Engineer: This site on the target poses a mixed problem. A helix offers leucines and an alanine, but acidic side chains surround them, and next to it a strand and loop present polar groups, exposed backbone and a tryptophan. One binder surface has to satisfy all of that. The target is a HicB-like antitoxin domain from bacteria, and the binder is a nanobody.

Target sequence: MGDSVIADLVTNHRLKYSRLLVEIFMKAELTAIIERATEGGYWAICPEISGANGQGETIEEAKENLELAIQLIIEDRMADIRRGITEDAIEETILIP
Starting nanobody sequence: QVQLVESGGGSVQAGGSLRLSCAASGRTSSIKATAWFRQAPGKERENVAVILSGGPFTYYAESVKGRFTISRDNAKNTVYLQMNSLKPEDTAVYYCAALTSTGGSLLSPSGYDYWGQGTQVTVSS

The two are predicted to dock like this:
């Protein structure tokens, strides 16, 4: 999964056409479900990533905190996997249609 | 700018408890995550726990789960690390770190923008 599809786009003017091609090969988007919390503010979850959640007084804050939680979960899982793999392991990238 | 000051370190026998504090000052509203790291002699600095500023989400390294609790007091701009059931392996300098930007690793020291001076924790058997 990508860490920032939109922010990873090249801003150079003459690379605009290349930006469109990069977007075709970018990682899949994730879903945020955002609801108003009973105590006030907002609560966000990501159905694709078990355990990820975020809170905020605004929708944007709740979404940002959800993104950080997702990053933590993925980063932890990758570190754990890399400790367990052999030197001859092959890491490849796949795109999910 | 953000300034971080740790306190609460010291010496304790195995099985004991300590509570570390990380007091933040300056532009504290810019803090998105606060983490504790530790570094034992001859080892690399490693993540211990993370707390996000906008919610109850917390993360713990496997070696401390169930023993350590990270928490926050927003009124005091202070993050705590309650360390219970301490082991000699927990002996290290403990550092508080704050993340104010996005895009960097949350579990690596390189992802954090501001650091405290560190506080020594020594656990004797």
């Amino acid at each position: 999964m990508g860490d920032s599809v939109i922010a990873d786009l090249v801003t150079n003017h003459r690379l605009k056409y290349s930006r469109l091609l990069v977007e075709i090969f970018m990682k899949a988007e994730l879903t945020a479900i955002i609801e108003r919390a009973t105590e006030g503010g907002y609560w966000a979850i990501c159905p694709e990533i078990s355990g990820a959640n975020g809170q905020g007084e605004t929708i944007e804050e709740a979404k940002e905190n959800l993104e950080l939680a997702i990053q933590l979960i993925i980063e932890d899982r990758m570190a754990d996997i890399r400790r367990g793999i052999t030197e001859d392991a092959i890491e490849e990238t796949i795109l999910i249609p | 700018q953000v300034q971080l000051v740790e306190s609460g370190g010291g010496s304790v026998q195995a099985g004991g408890s300590l509570r570390l504090s990380c007091a933040a000052s300056g532009r504290t509203s810019s803090i998105k995550a606060t983490a504790w790291f530790r570094q034992a002699p001859g080892k690399e600095r490693e993540n211990v726990a993370v707390i996000l500023s906008g919610g109850p989400f917390t993360y713990y390294a496997e070696s401390v789960k169930g023993r350590f609790t990270i928490s926050r007091d927003n009124a005091k701009n202070t993050v705590y690390l309650q360390m219970n059931s301490l082991k000699p392996e927990d002996t290290a300098v403990y550092y508080c770190a704050a993340l104010t930007s996005t895009g960097g690793s949350l579990l690596s020291p390189s992802g954090y923008d501001y650091w405290g001076q560190g506080t020594q924790v020594t656990v004797s058997s």

Engineer: How does the starting design meet the site, and what are the verdicts worth?

Analyst: Numbering runs sequentially along each chain. In the computed model, CDR2 lays Val50, Leu52, Phe57 and Tyr59 along the target's helix, around Leu68, Ala69 and Leu72, while Pro56 reaches target Trp43 and Gln55. In CDR3, Leu106 and Leu107 cover Leu72 and hydrogen-bond through their backbones to target Glu75. Lys32 in CDR1 pairs with target Glu64. Structures and outcomes alike are computed, not measured: each effect comes from comparing a prediction model's interface scores. Whether any design really binds is unknown.

Engineer: The first mutant joins Gly55Val in CDR2, near target Gln55, with Leu107Met in CDR3, against target Leu72, Glu75 and Asp76. Does the pair strengthen binding?

Analyst: No, predicted binding gets much weaker, so the starting design stays the best design so far. The model finds no reliable placement for this mutant, so its new contacts can't be read. Nor can the loss be assigned to either mutation.

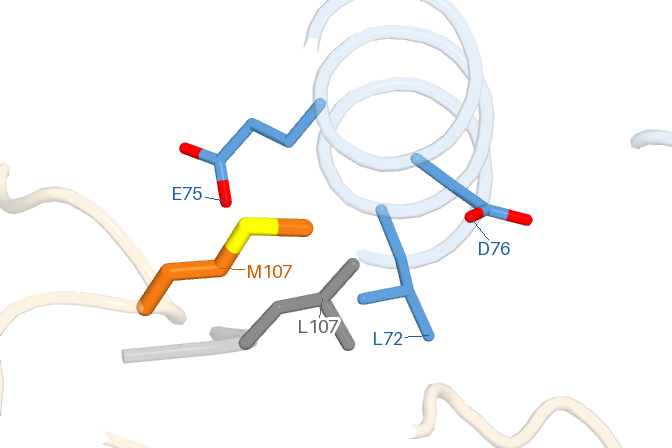
Close-up of Leu107Met near target Leu72, Glu75 and Asp76, with the old side chain gray, the new one orange and the target's residues blue. In every panel, a dashed line is a polar contact in that particular model; the text follows the consensus of the predictions, so the two can differ.

Engineer: Next, Gly54Asn with Leu106Trp. Gly54 gives a backbone hydrogen bond to target Asn65, and Leu106 sits against target Leu68, Gln71 and Leu72. Affinity-enhancing, affinity-reducing or neutral?

Analyst: Affinity-reducing, by prediction, and the starting design is kept. Again the placement is too uncertain to read contacts from. One inference is that tryptophan is too bulky for the space leucine fills, but Gly54Asn may share the blame.

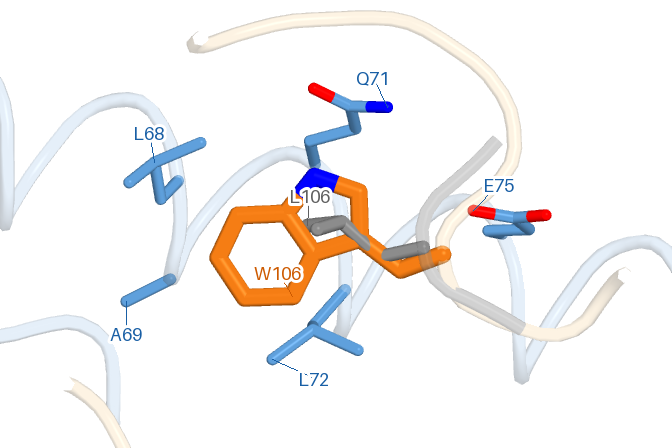
Close-up of Leu106Trp, with the variant laid onto the earlier design's pose, near target Leu68, Ala69, Gln71, Leu72 and Glu75.

Engineer: True or false: Gly54Tyr with Gly55His, two neighbouring glycines in CDR2 given large side chains, would cost the binder some of its binding?

Analyst: False; predicted binding is retained at about the same level, and the starting design remains the reference. The binder shifts on the target. Tyr54 now lies against target Asn65, and His55 hydrogen-bonds to the backbone of target Gly51 and touches Asn53 and Ala69. In exchange, Pro56 leaves target Trp43 and Gln55, and Lys32 moves from packing against Glu64 to Leu68. Gains and losses plausibly cancel.

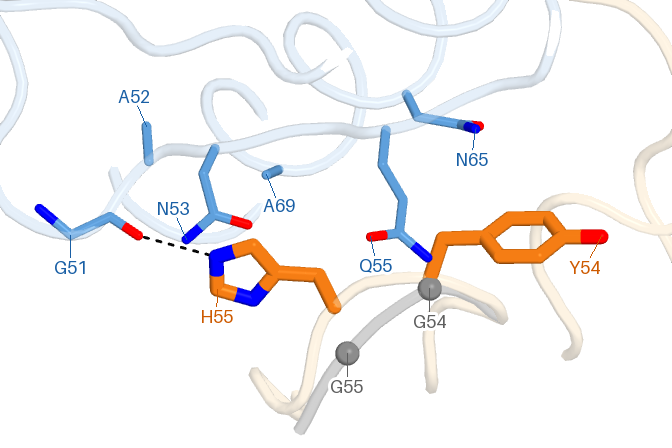
Close-up of Gly54Tyr and Gly55His, with the old binder laid onto the new pose, near target Gly51, Ala52, Asn53, Gln55, Asn65 and Ala69.

Engineer: A gentler mutant, then: Val50Ile, against target Leu72, with Gly54Ala. Does it strengthen binding?

Analyst: No, binding is predicted to stay about the same, and neither mutation is carried forward. Ile50 keeps the contact with target Leu72. Ala54 gives up the backbone hydrogen bond to target Asn65 and makes only slight contact there, while Pro56 loses Trp43. Valine and isoleucine are similarly greasy, which probably explains why that swap changes little.

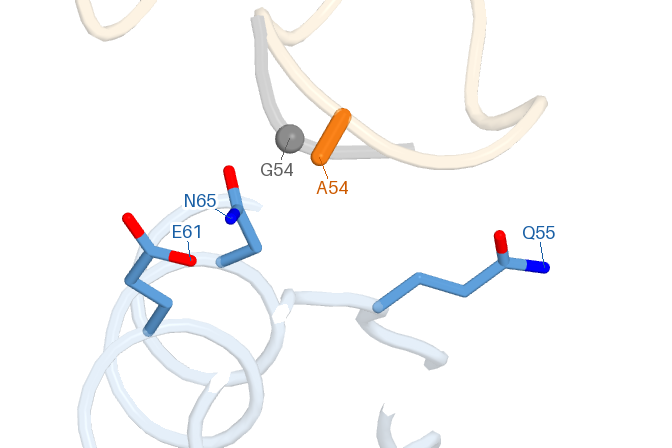
Close-up of Gly54Ala near target Gln55, Glu61 and Asn65.

Engineer: Now Pro56Thr, at the CDR2 residue resting on target Trp43 and Gln55, with Ser108Pro, in CDR3 at the fringe of target Glu75. How would you classify it?

Analyst: Affinity-reducing, and by a large predicted margin, so the starting design holds. No dependable placement emerges. Threonine is more polar than proline and may suit the tryptophan less well, but proline at 108 also restricts the backbone, and the two effects can't be separated.

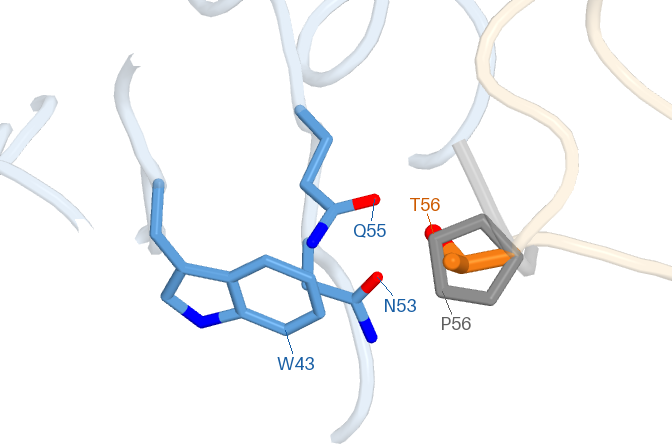
Close-up of Pro56Thr, with the variant laid onto the earlier design's pose, near target Trp43, Asn53 and Gln55.

Engineer: Leu106Met comes alone, at the CDR3 residue on target Leu68, Gln71 and Leu72. True or false: it would cost some binding?

Analyst: False; binding is predicted to hold about level, though the mutation is not adopted. Met106 repeats every contact of the leucine, including the backbone hydrogen bond to target Glu75. Only Lys32's packing against target Glu64 disappears. Both side chains are nonpolar and of similar size, which likely accounts for the tie.

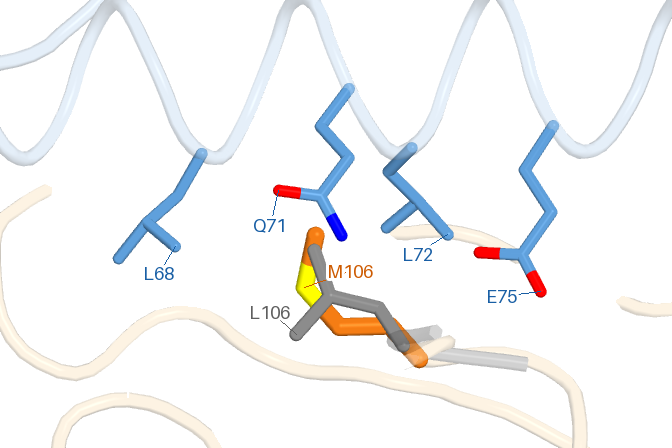
Close-up of Leu106Met near target Leu68, Gln71, Leu72 and Glu75.

Engineer: What about Leu52Tyr with Ser105Tyr? Leu52 packs among target Leu68, Ala69 and Leu72, and Ser105 hydrogen-bonds to target Glu75. Does the pair strengthen binding?

Analyst: No, predicted binding falls sharply, and the starting design stays in place. The mutant has no trustworthy placement. Tyrosine brings bulk and a polar hydroxyl to a greasy patch at 52, a possible cause, but the change at 105 is just as much a suspect.

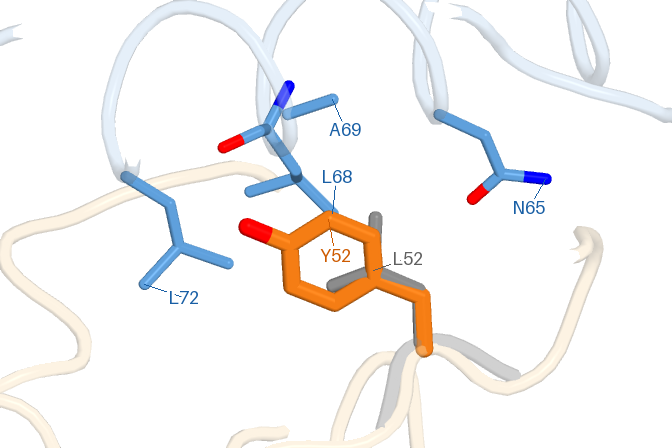
Close-up of Leu52Tyr, with the variant laid onto the earlier design's pose, near target Asn65, Leu68, Ala69 and Leu72.

Engineer: Lys32Pro removes the charge that pairs with target Glu64, and Phe57Tyr adds a hydroxyl to the ring over target Ala69, Leu72 and Ile73. Enhancing, reducing or neutral?

Analyst: Neutral, by prediction, and neither mutation is kept. Pro32 loses the salt bridge and rests on target Leu68. Tyr57 keeps Ala69, gives up Leu72 and Ile73, and hydrogen-bonds to target Asn53 and to the backbone of Gly51 and Asn53. Those new polar contacts may offset what is lost, including Pro56's packing and Gly54's hydrogen bond.

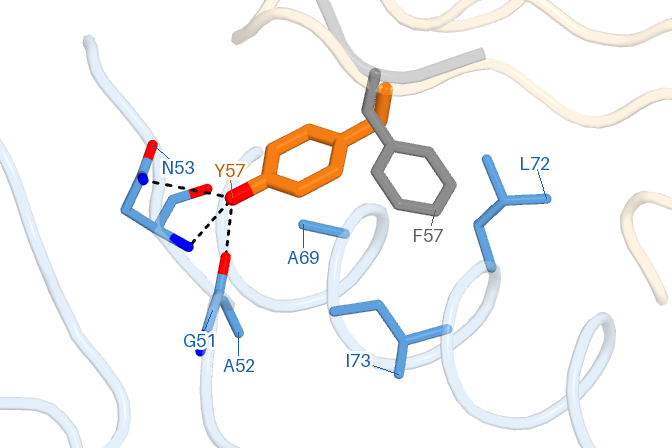
Close-up of Phe57Tyr, with the old binder laid onto the new pose, near target Gly51, Ala52, Asn53, Ala69, Leu72 and Ile73.

Engineer: True or false: Leu52Ile, on the helix's greasy patch, with Ser108Arg, near target Glu75, would cost the binder some of its binding?

Analyst: False; it is predicted to gain binding. This mutant becomes the best design so far, so Ile52 and Arg108 are carried forward. Ile52 keeps target Leu68, trades Ala69 and Leu72 for Asn65, and stays nonpolar. Phe57 gains target Ala52 and Asn53, while Gly54's hydrogen bond and Pro56's contact with Trp43 go. Arg108 touches Glu75 only lightly, though its positive charge may suit that acidic neighbour. The pair shares the credit.

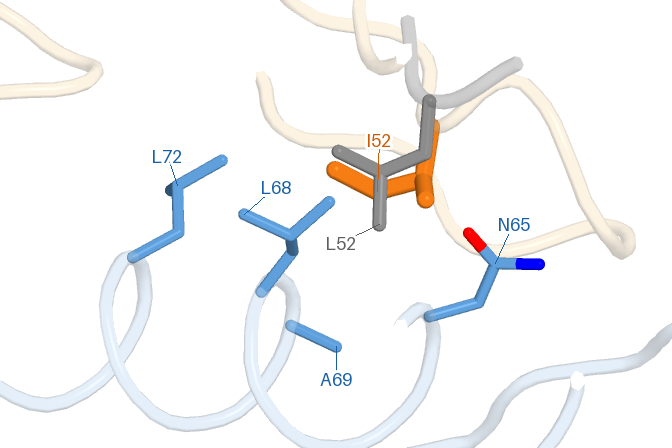
Close-up of Leu52Ile near target Asn65, Leu68, Ala69 and Leu72.

Engineer: On that design, Tyr59Ser shortens a CDR2 side chain that packs on target Leu72 and hydrogen-bonds to Asp76. With it comes Thr102Ser in CDR3, at the edge of target Glu64. Does this strengthen binding?

Analyst: No, binding is predicted to get weaker, and both mutations are dropped. Ser59 still meets target Leu72 but loses Asp76 altogether, and Ser102 has no steady contact. Losing the hydrogen bond to an acidic residue may contribute, though the mutant doesn't show which mutation matters more.

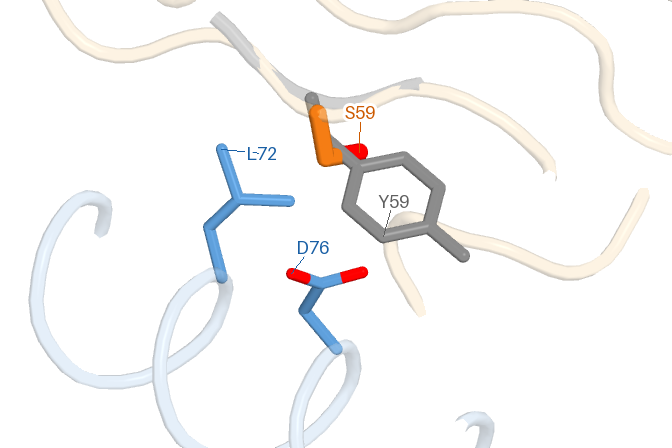
Close-up of Tyr59Ser, with the old binder laid onto the new pose, near target Leu72 and Asp76.

Engineer: Tyr59Ser returns, now with Phe57Asn, where the ring lies over target Ala52, Asn53, Ala69, Leu72 and Ile73. How would you classify this mutant?

Analyst: Affinity-enhancing, by prediction. It becomes the best design so far, adding Asn57 and Ser59 to Ile52 and Arg108. Asn57's side chain hydrogen-bonds to the backbone of target Gly51 and Asn53 and still touches Ala69. Ser59 keeps packing against Leu72 and Asp76 but loses the hydrogen bond. A polar amide plausibly suits the exposed backbone better than a greasy ring. As Tyr59Ser also appears in the weaker previous mutant, Asn57 is the likelier source of the gain, but that is not isolated.

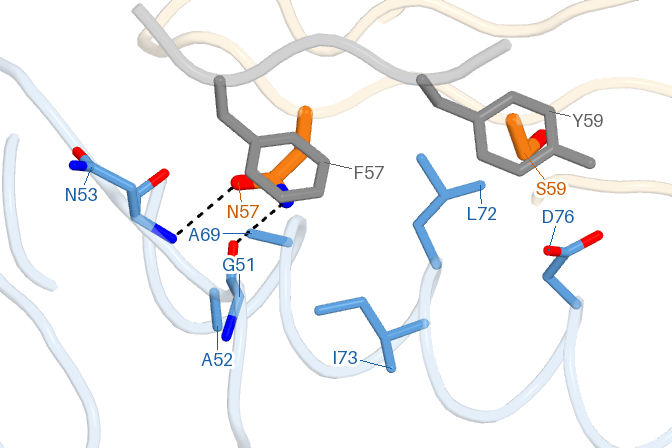
Close-up of Phe57Asn and Tyr59Ser near target Gly51, Ala52, Asn53, Ala69, Leu72, Ile73 and Asp76.

Engineer: Lys32Ser removes the partner of target Glu64, and Leu107Tyr enlarges a CDR3 residue beside target Glu75. True or false: binding would suffer?

Analyst: True, binding is predicted to be lost, and heavily, so the best design so far is unchanged. No reliable placement is found. The missing charge is a tempting explanation, yet Lys32Pro lost the same salt bridge in a mutant that held level, so the cause stays open.

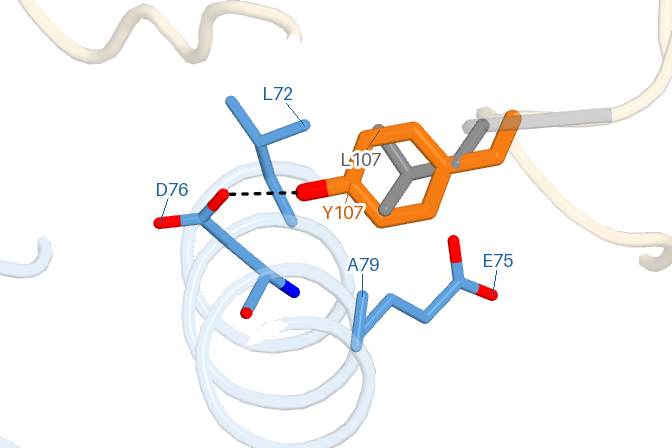
Close-up of Leu107Tyr near target Leu72, Glu75, Asp76 and Ala79.

Engineer: Ile52Leu restores the original leucine, and Asn57Tyr puts a ring where the amide reaches target Gly51 and Asn53. Does that strengthen binding?

Analyst: No, predicted binding gets far weaker, and Ile52 and Asn57 stay. The contacts don't explain it. Tyr57 keeps the hydrogen bonds to target backbone, adds one to Asn53 and packs more widely, and Leu52 regains Ala69. The visible losses are small: Gly54's backbone bond to target Gln55 and Pro56's touch on Asn53.

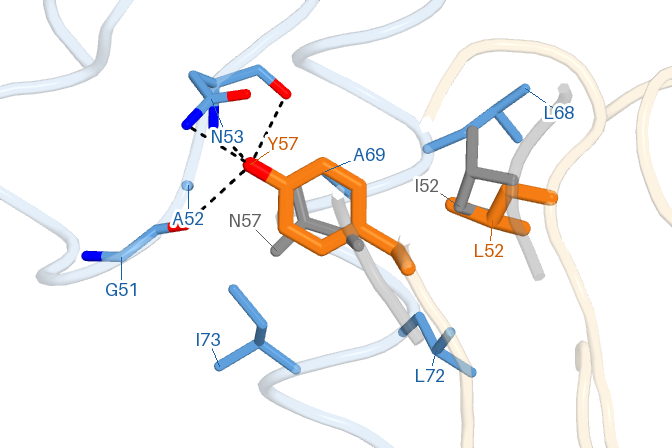
Close-up of Asn57Tyr and Ile52Leu near target Gly51, Ala52, Asn53, Leu68, Ala69, Leu72 and Ile73.

Engineer: Pro56Leu stands alone, at a CDR2 residue that now touches only target Asn53. Enhancing, reducing or neutral?

Analyst: Affinity-enhancing, by prediction, and here the single mutation earns the credit. Leu56 joins the best design so far. It packs against target Trp43 as well as Asn53, and its backbone hydrogen-bonds to Asn53. A larger greasy side chain probably suits the tryptophan. Nearby, Asn57 gains a hydrogen bond to target Asn53, and the framework's Glu62 forms a salt bridge with target Arg83.

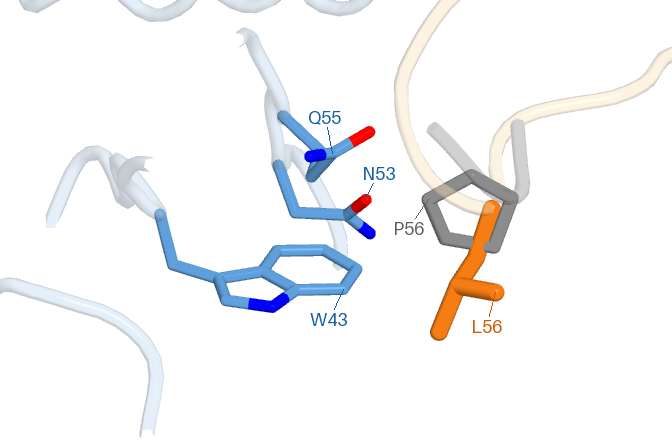
Close-up of Pro56Leu near target Trp43, Asn53 and Gln55.

Engineer: Ser101Gln lengthens a CDR3 side chain that has no steady contact with the target. True or false: it would cost some binding?

Analyst: False; binding is predicted to stay about the same, and Ser101 is kept. Gln101 finds no steady contact either. Thr102 picks up target Leu68 as Lys32 lets go of it. A position this far from the target likely has little direct influence.

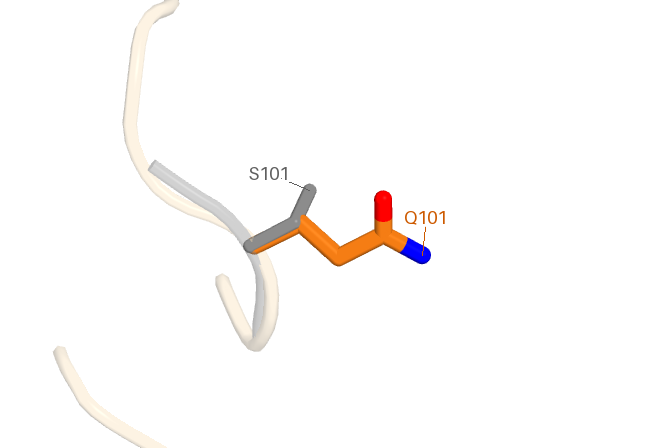
Close-up of Ser101Gln, with the old binder laid onto the new pose and no target residue close enough to be drawn.

Engineer: Gly104Arg changes the residue whose backbone hydrogen-bonds to target Gln71, and Leu106Val trims the CDR3 leucine. Does the pair strengthen binding?

Analyst: No, predicted binding drops sharply, and the best design so far stands. Arg104 keeps the backbone hydrogen bond. Val106 keeps its own to target Glu75 and still meets Leu72, but no longer reaches Leu68 or Gln71. Valine's shorter side chain is a plausible cause, though arginine's part is unknown.

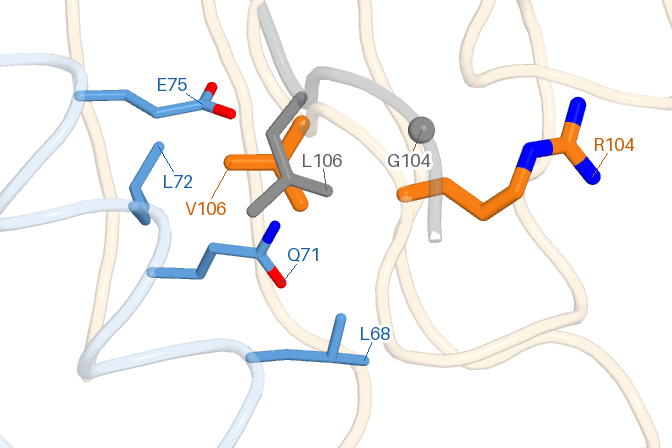
Close-up of Leu106Val and Gly104Arg near target Leu68, Gln71, Leu72 and Glu75.

Engineer: Leu106Tyr and Leu107Tyr turn both CDR3 leucines into tyrosines. How would you classify that?

Analyst: Affinity-reducing, by prediction, so both leucines remain. Tyr106 hydrogen-bonds to the backbone of target Leu68 but no longer packs against its side chain, and Tyr107 gains packing and hydrogen bonds at Asp76. Meanwhile Gly104 loses its bond to Gln71, and Ile52 loses Asn65. The added polar contacts apparently don't repay the disturbance.

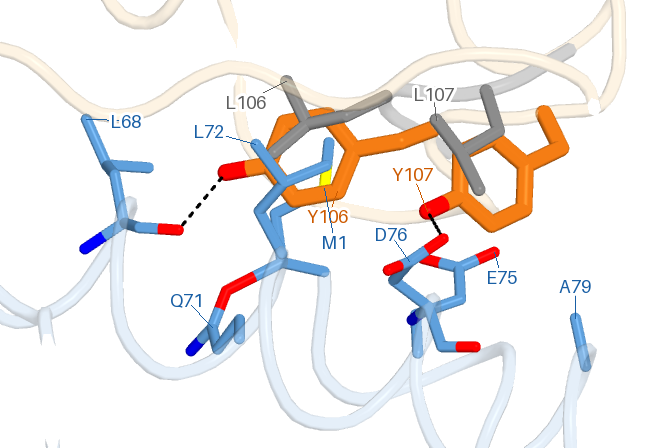
Close-up of Leu106Tyr and Leu107Tyr near target Met1, Leu68, Gln71, Leu72, Glu75, Asp76 and Ala79.

Engineer: Ser53Leu adds a greasy side chain in CDR2, at a residue with no steady contact. True or false: binding would suffer?

Analyst: False; binding is predicted to be retained, about level, and the mutation is not adopted. Leu53 has no steady contact either. Gly54 regains its backbone bond to target Gln55, while Ile52 loses Asn65. With no target surface beside it, the new side chain probably has little to offer.

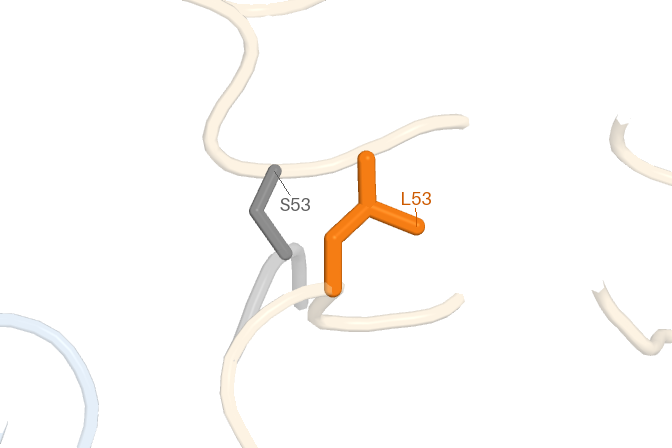
Close-up of Ser53Leu, with no target residue close enough to be drawn.

Engineer: Which design finishes as the overall best?

Analyst: The one carrying Leu52Ile, Pro56Leu, Phe57Asn, Tyr59Ser and Ser108Arg. It is predicted to bind far better than the start, with moderate confidence in the modelled interface.

Final nanobody sequence: QVQLVESGGGSVQAGGSLRLSCAASGRTSSIKATAWFRQAPGKERENVAVIISGGLNTSYAESVKGRFTISRDNAKNTVYLQMNSLKPEDTAVYYCAALTSTGGSLLRPSGYDYWGQGTQVTVSS

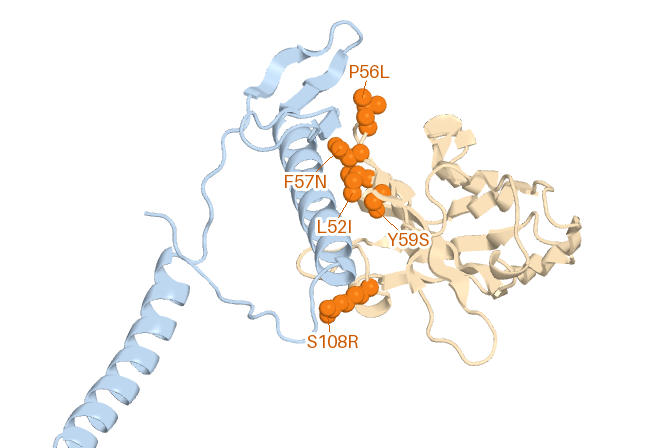
The whole final complex, with the target pale blue, the binder pale orange and the side chains that differ from the start shown as orange spheres.

Engineer: So what does this target want from a binder?

Analyst: The predictions favor a greasy core with polar contacts at its edge. At 106, a leucine or methionine suits target Leu68 and Leu72; the mutants with tryptophan, tyrosine or valine there all fare worse, though each carried a second mutation. At 107, leucine is the safest choice, since methionine and tyrosine appear only in losing pairs. Position 52 favors a nonpolar side chain, with isoleucine in the best design and tyrosine in a heavy loss.

Facing the strand and loop, leucine at 56 is the clearest lesson, because it was tested alone beside target Trp43. At 57, asparagine is favored for its hydrogen bonds to the backbone of Gly51 and Asn53; tyrosine makes similar bonds but gives no gain in either pairing. Serine at 59 works beside Asn57, but its own value is unsettled.

Around the acidic rim, Arg108 is a reasonable match for Glu75, and Lys32 for Glu64, though neither is proven on its own. What to avoid is bulk or trimming in the CDR3 leucines, and effort spent on 53 or 101, which don't reach the target.